A binder at this site has to cover an exposed leucine on a loop while satisfying the charged side chains, hydroxyls and backbone groups around it. Burying the leucine should be favorable, but any polar group that loses its water in the process needs a new partner. The target is a DUF2945 domain-containing protein from Nostocaceae, and the binder is a 92-residue helical minibinder.

Target sequence: MAEQFKTGDKVEWKALQGVKTGEVVQKLTSPTNLRGNHIAASVDNPEYVVKSDQTRNEAAHKPDTLKKVEE

Starting binder: SPSFKKEVKKEIKNLIKVMKKYPQYKELAKELAKIHKEVKKLKDKKVVKKILKVLEKIGDFDLGKHKKVNKYAKKLDKVVKKEVKKAKKKQN

In silico complex, binder last:
Amino acid sequence: MAEQFKTGDKVEWKALQGVKTGEVVQKLTSPTNLRGNHIAASVDNPEYVVKSDQTRNEAAHKPDTLKKVEE
Amino acid sequence: SPSFKKEVKKEIKNLIKVMKKYPQYKELAKELAKIHKEVKKLKDKKVVKKILKVLEKIGDFDLGKHKKVNKYAKKLDKVVKKEVKKAKKKQN
């Protein structure tokens, strides 16, 4: 299985309030409670915790919603 | 500050605009439009500031998180309805 993102990677995603950017903080491969939100992550369906540059909120994102940003 | 109400209205308006573009968000856009009309009735600045923070969280979700967005929007509706009811009592 190919690795898509690493801790520290800068990423962007399409959100309801426009394109957001942030930094990958953690990869989740098992069910996790993130700030009161249940994240149904698994090895087959991992999610990445990303800290938003705009809001400073941390949220889990599926890999296919993230795009790596150079630099 | 009176700017918090202005910002709430702006954030709701922007969310509705984007939501109308996607089938999975069309019903939620209608719910937010109802909330948008109620913002002027809010009196408690602490509640308005809380509403703004919830809207910012909604705005950060990637487009695939419609179930989470819906959950936060329902919480928003409950907070607004409670505060509008409270404001009506004080008017009487």

All structures and outcomes here are computed, and none has been confirmed by experiment.

At the start, binder L63 rests against that leucine, target L16. Binder D60 pairs with target K20 and hydrogen-bonds to T55, binder D62 lies against target H61 and T65, and binder K65 forms a salt bridge with target E47. Each variant is built on the best design so far, which I call the parent.

If A73→G is applied to the binder, predicted binding goes up. This helix 4 alanine has no steady target contact, and glycine only grazes target L16. Removing the methyl may let helix 3 settle closer: binder L55 and I58 now meet target L16, and the binder L52 backbone bonds to target Q17, although binder K65 loses a bond to the target A60 backbone. This becomes the parent.

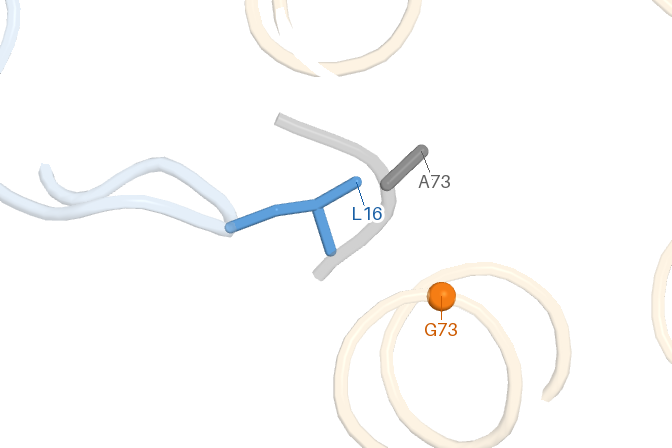
A73→G near target L16, with the old binder laid onto the new pose, the old side chain in gray, the new residue in orange and the target in blue. Dashes in these pictures mark polar contacts in a single prediction; the description keeps to bonds found in a majority of the models.

Here's the deal with Q24→L: it is predicted to bind about the same. Glutamine and leucine both lean on target N37 from helix 2, so the amide seems dispensable in this background. The parent stays.

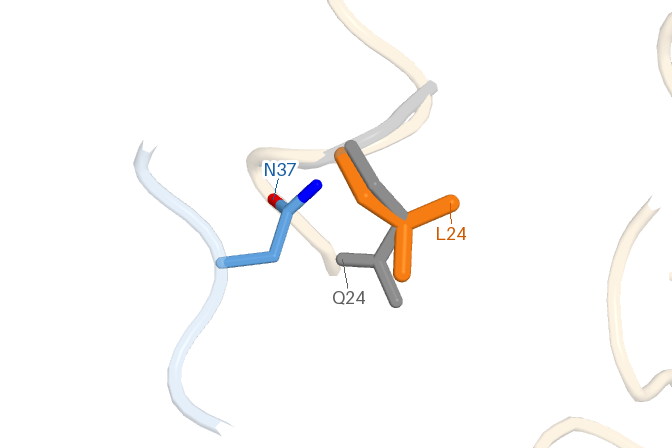
Q24→L beside target N37.

Once D62→N is made, the modelled binder holds on far more loosely. The loop aspartate touches target H61 and T65 and bonds to the target K62 backbone, whereas asparagine engages only T65. The salt bridge from binder D60 to target K20 also goes. Since the shapes are so similar, the carboxylate itself probably matters.

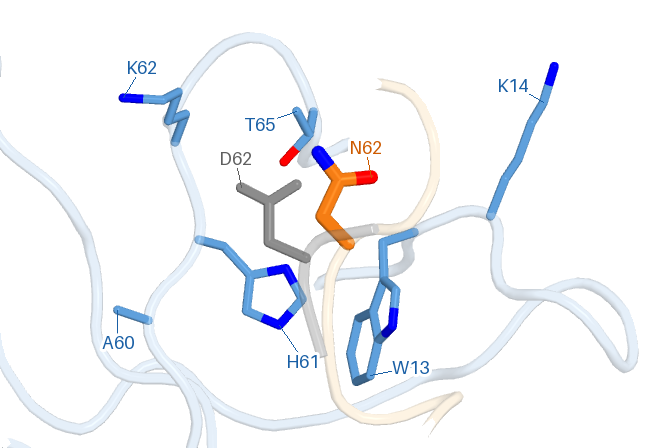
D62→N among target W13, H61, K62 and T65.

In the K74→W variant, predicted binding is weaker than in the parent. Tryptophan on helix 4 presses against target L16, which lysine only brushes. That looks like a useful hydrophobic gain, and the contacts don't explain the loss.

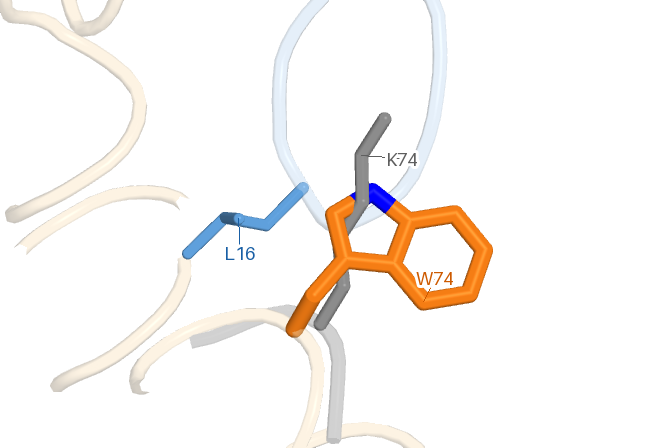
K74→W next to target L16.

Apply F61→I and computed binding drops sharply, leaving no reliable pose. The parent's loop phenylalanine lies on target A59, and a flat ring may suit that strand surface better than a β-branched side chain.

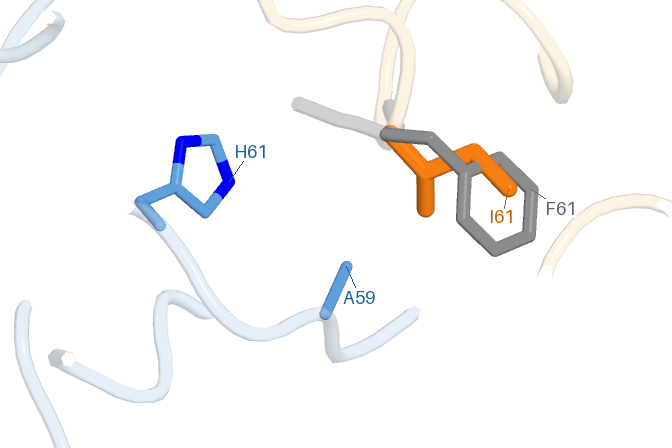
F61→I with target A59 and H61.

The D62→L plus N70→F variant is predicted to bind far worse and cannot be placed with confidence. Leucine cannot make aspartate's bond to the target K62 backbone, while phenylalanine adds bulk where helix 4 skims target L16. Either could hurt, though the earlier D62→N result casts suspicion on the leucine.

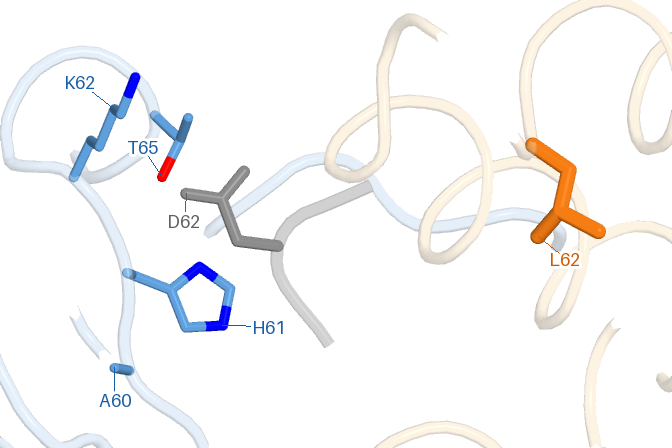
D62→L laid onto the parent's pose, near target A60, H61, K62 and T65.

With L52→K in place, the binder is expected to bind more tightly. This helix 3 position gives up its backbone bond to target Q17 and keeps only a glancing contact, while binder L55 gains packing against Q17. The benefit may be indirect, through a small adjustment of the helix. K52 is carried forward.

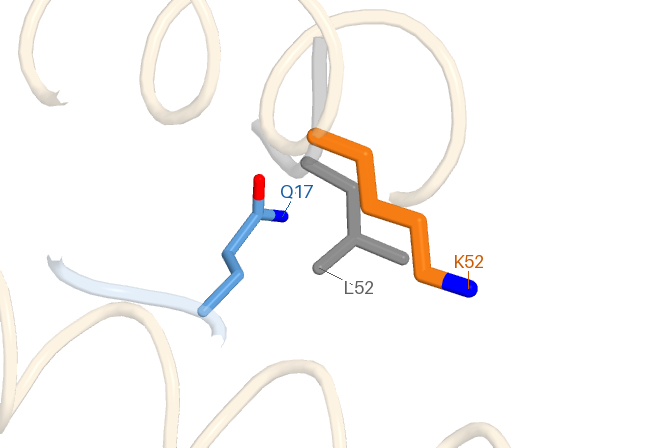
L52→K beside target Q17.

In the E56→M plus G59→T variant, modelled binding is far weaker, with no dependable pose. Both helix 3 positions normally bond through their backbones, E56 to target Q17 and K20, and G59 to target W13. Threonine could crowd such a close approach, but its effect is not separated from methionine's.

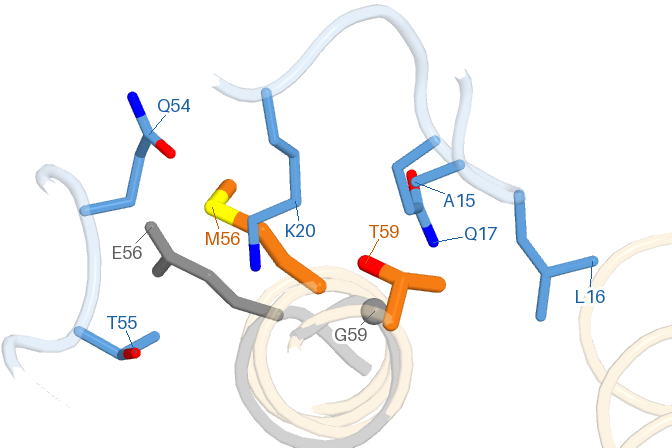
E56→M and G59→T facing target L16, Q17, K20 and Q54.

If D60→F is applied, predicted binding falls steeply and no convincing complex emerges. In the parent, this helix 3 aspartate pairs with target K20 and hydrogen-bonds to target S52, T55 and N57. A phenyl ring can do neither, so it likely leaves that polar cluster unsatisfied.

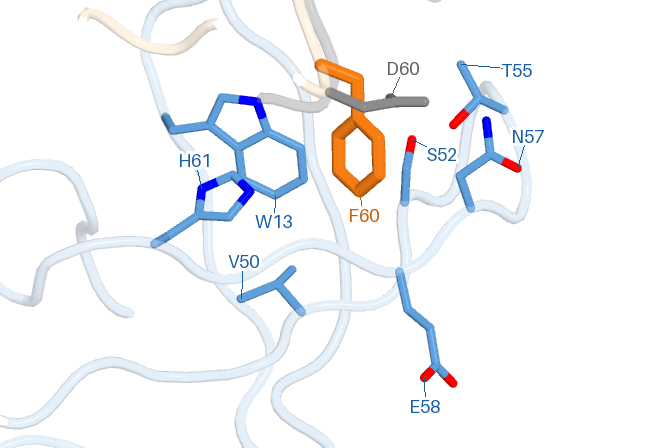
D60→F among target W13, S52, T55, N57 and H61.

As for D60→L with F61→L, it is predicted to bind far worse, again without a trustworthy pose. It removes both the carboxylate and the ring that skims target W13, A59 and H61. Losing the polar network is a plausible cause, although neither leucine is tested alone.

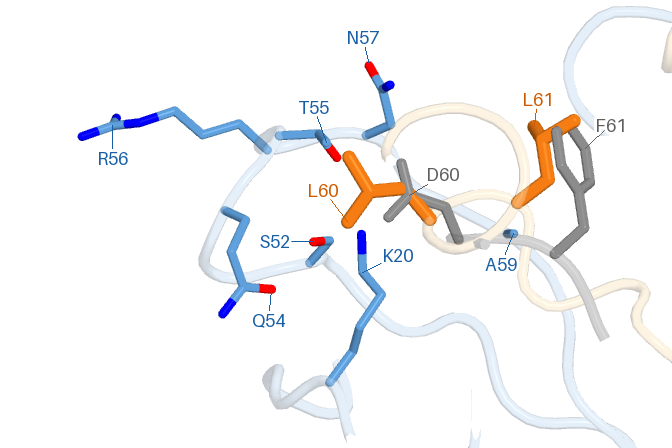
D60→L and F61→L laid onto the parent's pose, near target K20, S52, T55, N57 and A59.

Once E56→N and D77→N go in together, the modelled binder grips more tightly. Binder N56 keeps its backbone bonds and trades glutamate's packing on target Q54 for a hydrogen bond to target K20. On helix 4, binder N77 still touches target Q17 and adds a bond to the target L16 backbone. Amides can donate as well as accept hydrogen bonds and are cheaper to bury than carboxylates, which may help at either position. Both join the parent.

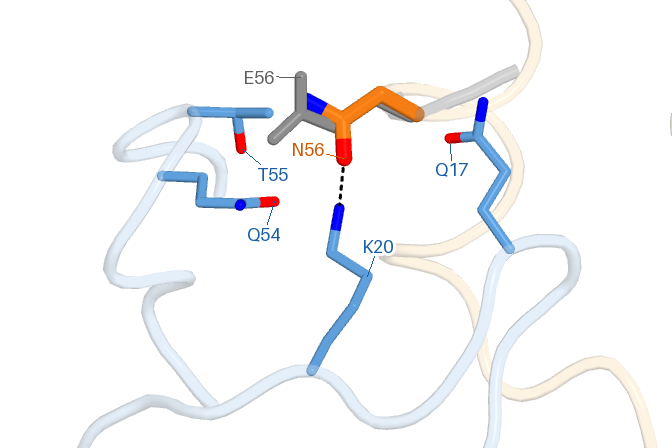
E56→N with target Q17, K20, Q54 and T55.

In the F61→H variant, predicted binding is about as strong as in the parent. Histidine sits on target A59, where phenylalanine by now makes only light contact. Set against the isoleucine result, this suggests a flat ring is what counts. F61 stays.

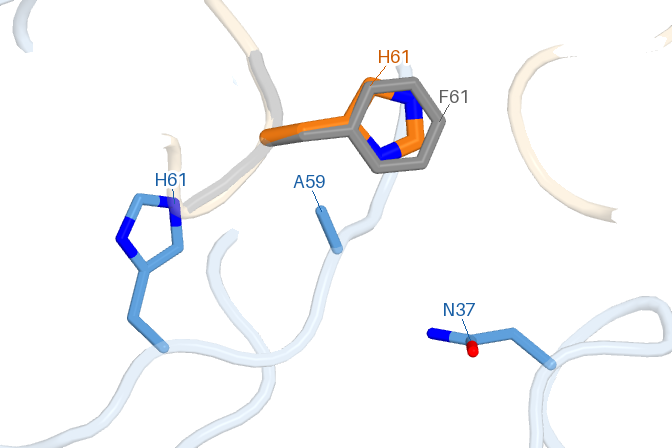
F61→H near target N37, A59 and H61.

Apply G59→D and computed binding goes down. Aspartate keeps the backbone bond to target W13 and adds a salt bridge to target K20, plus packing and hydrogen bonds along the target's A15 to Q17 loop. However, binder L55 leaves target L16, and binder N56 loses its backbone bonds. The new contacts apparently displace more valuable ones.

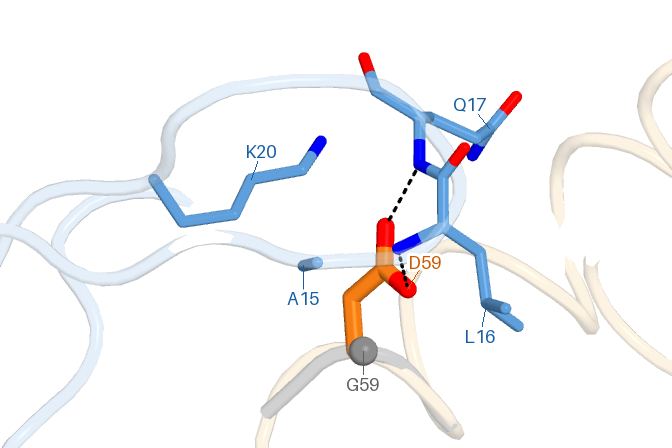
G59→D against target A15, L16, Q17 and K20.

The story with Q24→L plus G64→S is that it is predicted to bind worse. Binder position 24 lets go of target N37, and the loop serine just reaches target T65, where glycine has no steady contact. The pose shifts, bringing binder L15, V18 and M19 onto target L16 in place of L55. Neither substitution can be blamed alone.

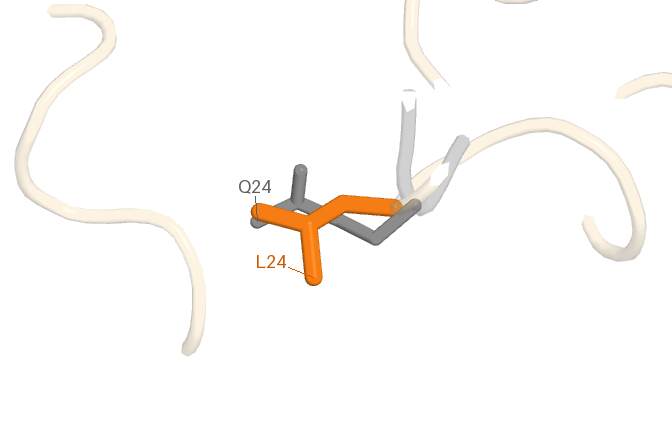
Q24→L with the old binder laid onto the new pose and no target residue close enough to draw.

Once G73→Y is introduced, the binder is expected to hold far more loosely, and its placement becomes uncertain. Glycine sits at the edge of target L16, so tyrosine probably blocks the approach. That fits glycine also beating alanine here.

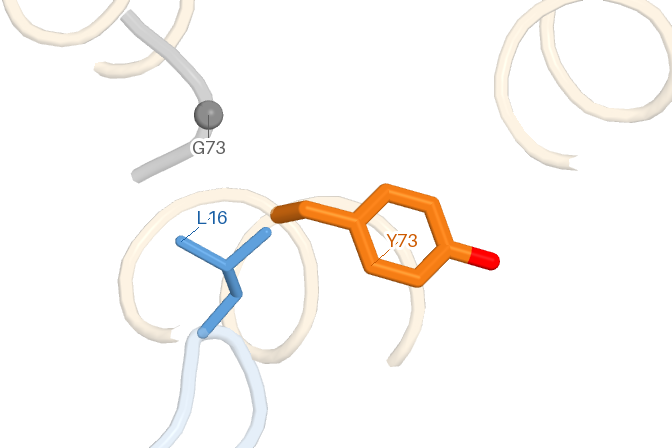
G73→Y laid onto the parent's pose beside target L16.

In the D62→A variant, the computed interaction is far weaker than the parent's. Alanine touches target W13 and T65 but loses target H61 and the bond to the K62 backbone. Contacts rearrange as far away as binder N56, whose backbone releases target Q17 and K20. The aspartate appears to hold this whole stretch in register.

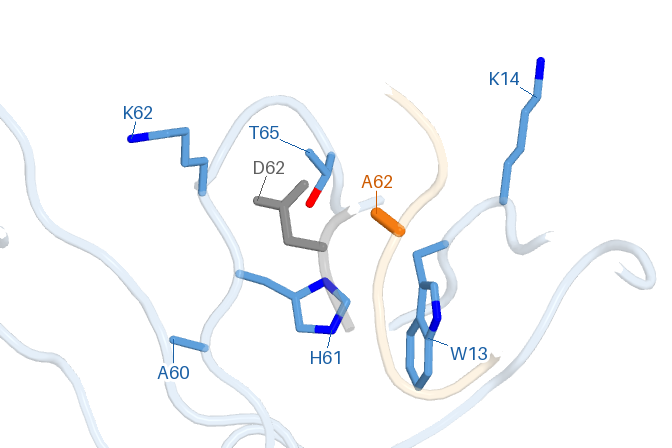
D62→A among target W13, K14, H61, K62 and T65.

If Q24→L and K57→E are applied together, predicted binding goes down a long way. The helix 3 glutamate gains a salt bridge to target R35 and a hydrogen bond to target N57, which lysine hardly reaches. But binder L24 is off target N37, and the pose shifts, pulling binder L55 from target L16 and Q17. The new charge pair seems not to compensate.

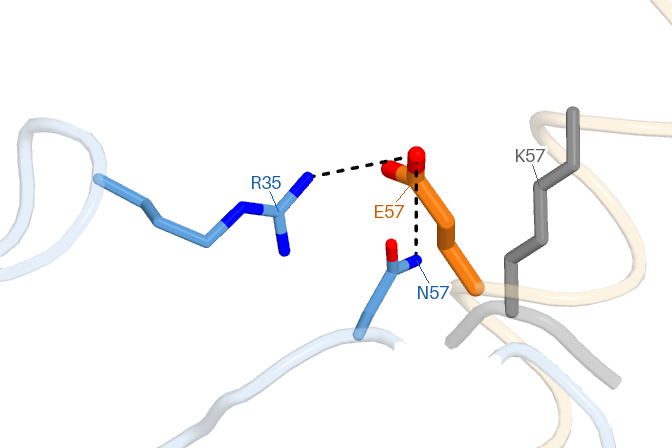
K57→E with target R35 and N57.

Here's the deal with F61→H plus H66→F: predicted binding is about the same. Binder H61 again rests on target A59, and loop position 66 has no steady contact before or after. Binder L63 gains target A15 and binder K65 bonds to the target A60 backbone, with no evident benefit. The parent is unchanged.

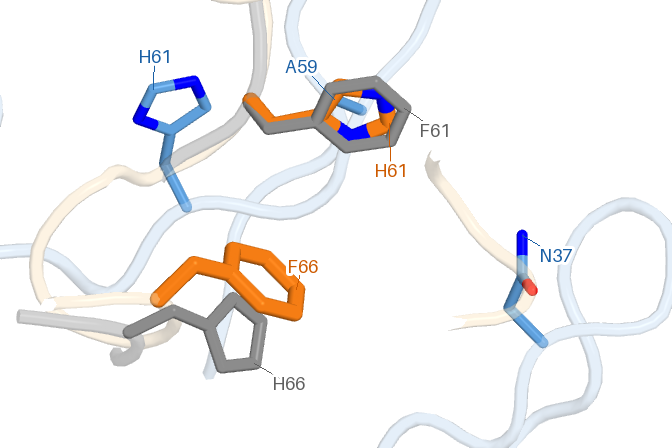
F61→H and H66→F with target N37, A59 and H61.

In the Q24→L plus H66→F variant, modelled binding is far weaker. Position 66 still makes no steady contact, target N37 is released, and a shifted pose takes binder L55 off target L16 and Q17. All three pairings containing Q24→L move the binder, which makes it a suspect. Yet it is neutral alone on an earlier parent, so its effect may depend on the background.

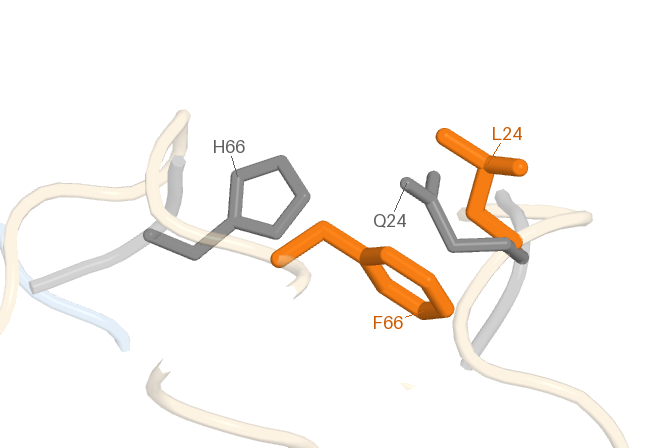
Q24→L and H66→F with the old binder laid onto the new pose and no target residue near enough to draw.

The best design overall carries A73→G, L52→K, E56→N and D77→N. It is predicted to bind far better than the start, with a confidently modelled interface.

Final binder: SPSFKKEVKKEIKNLIKVMKKYPQYKELAKELAKIHKEVKKLKDKKVVKKIKKVLNKIGDFDLGKHKKVNKYGKKLNKVVKKEVKKAKKKQN

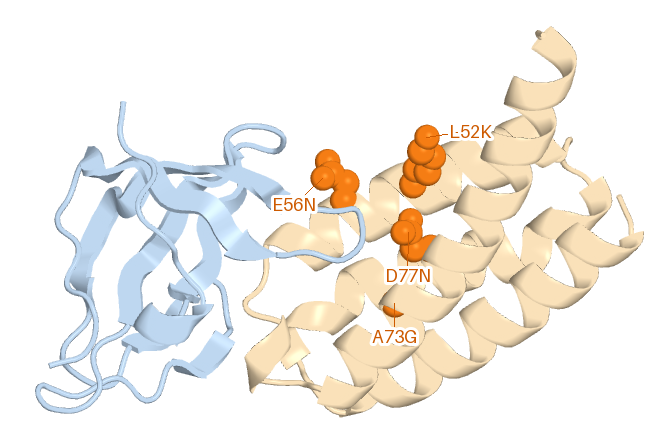
The whole final complex, with the target pale blue, the binder pale orange and side chains that differ from the start as orange spheres.

The predictions favor two aspartate anchors on the binder: D60 for target K20, S52, T55 and N57, and D62 for target H61, T65 and the K62 backbone. They favor aliphatic side chains at binder L55, I58 and L63 around target L16, with glycines at 59 and 73 apparently leaving room for a close approach. Binder position 61 does best with a flat ring, 52 prefers lysine to leucine, and asparagines at 56 and 77 help as a pair. At the edges, binder Q24 meets target N37 and binder K65 pairs with target E47.

The things to avoid, by these predictions, are removing either anchor's carboxylate, enlarging either glycine, putting tryptophan at 74, and combining L24 with other substitutions. Be wary, too, of any new contact that costs binder L55 its packing or binder N56 its backbone hydrogen bonds.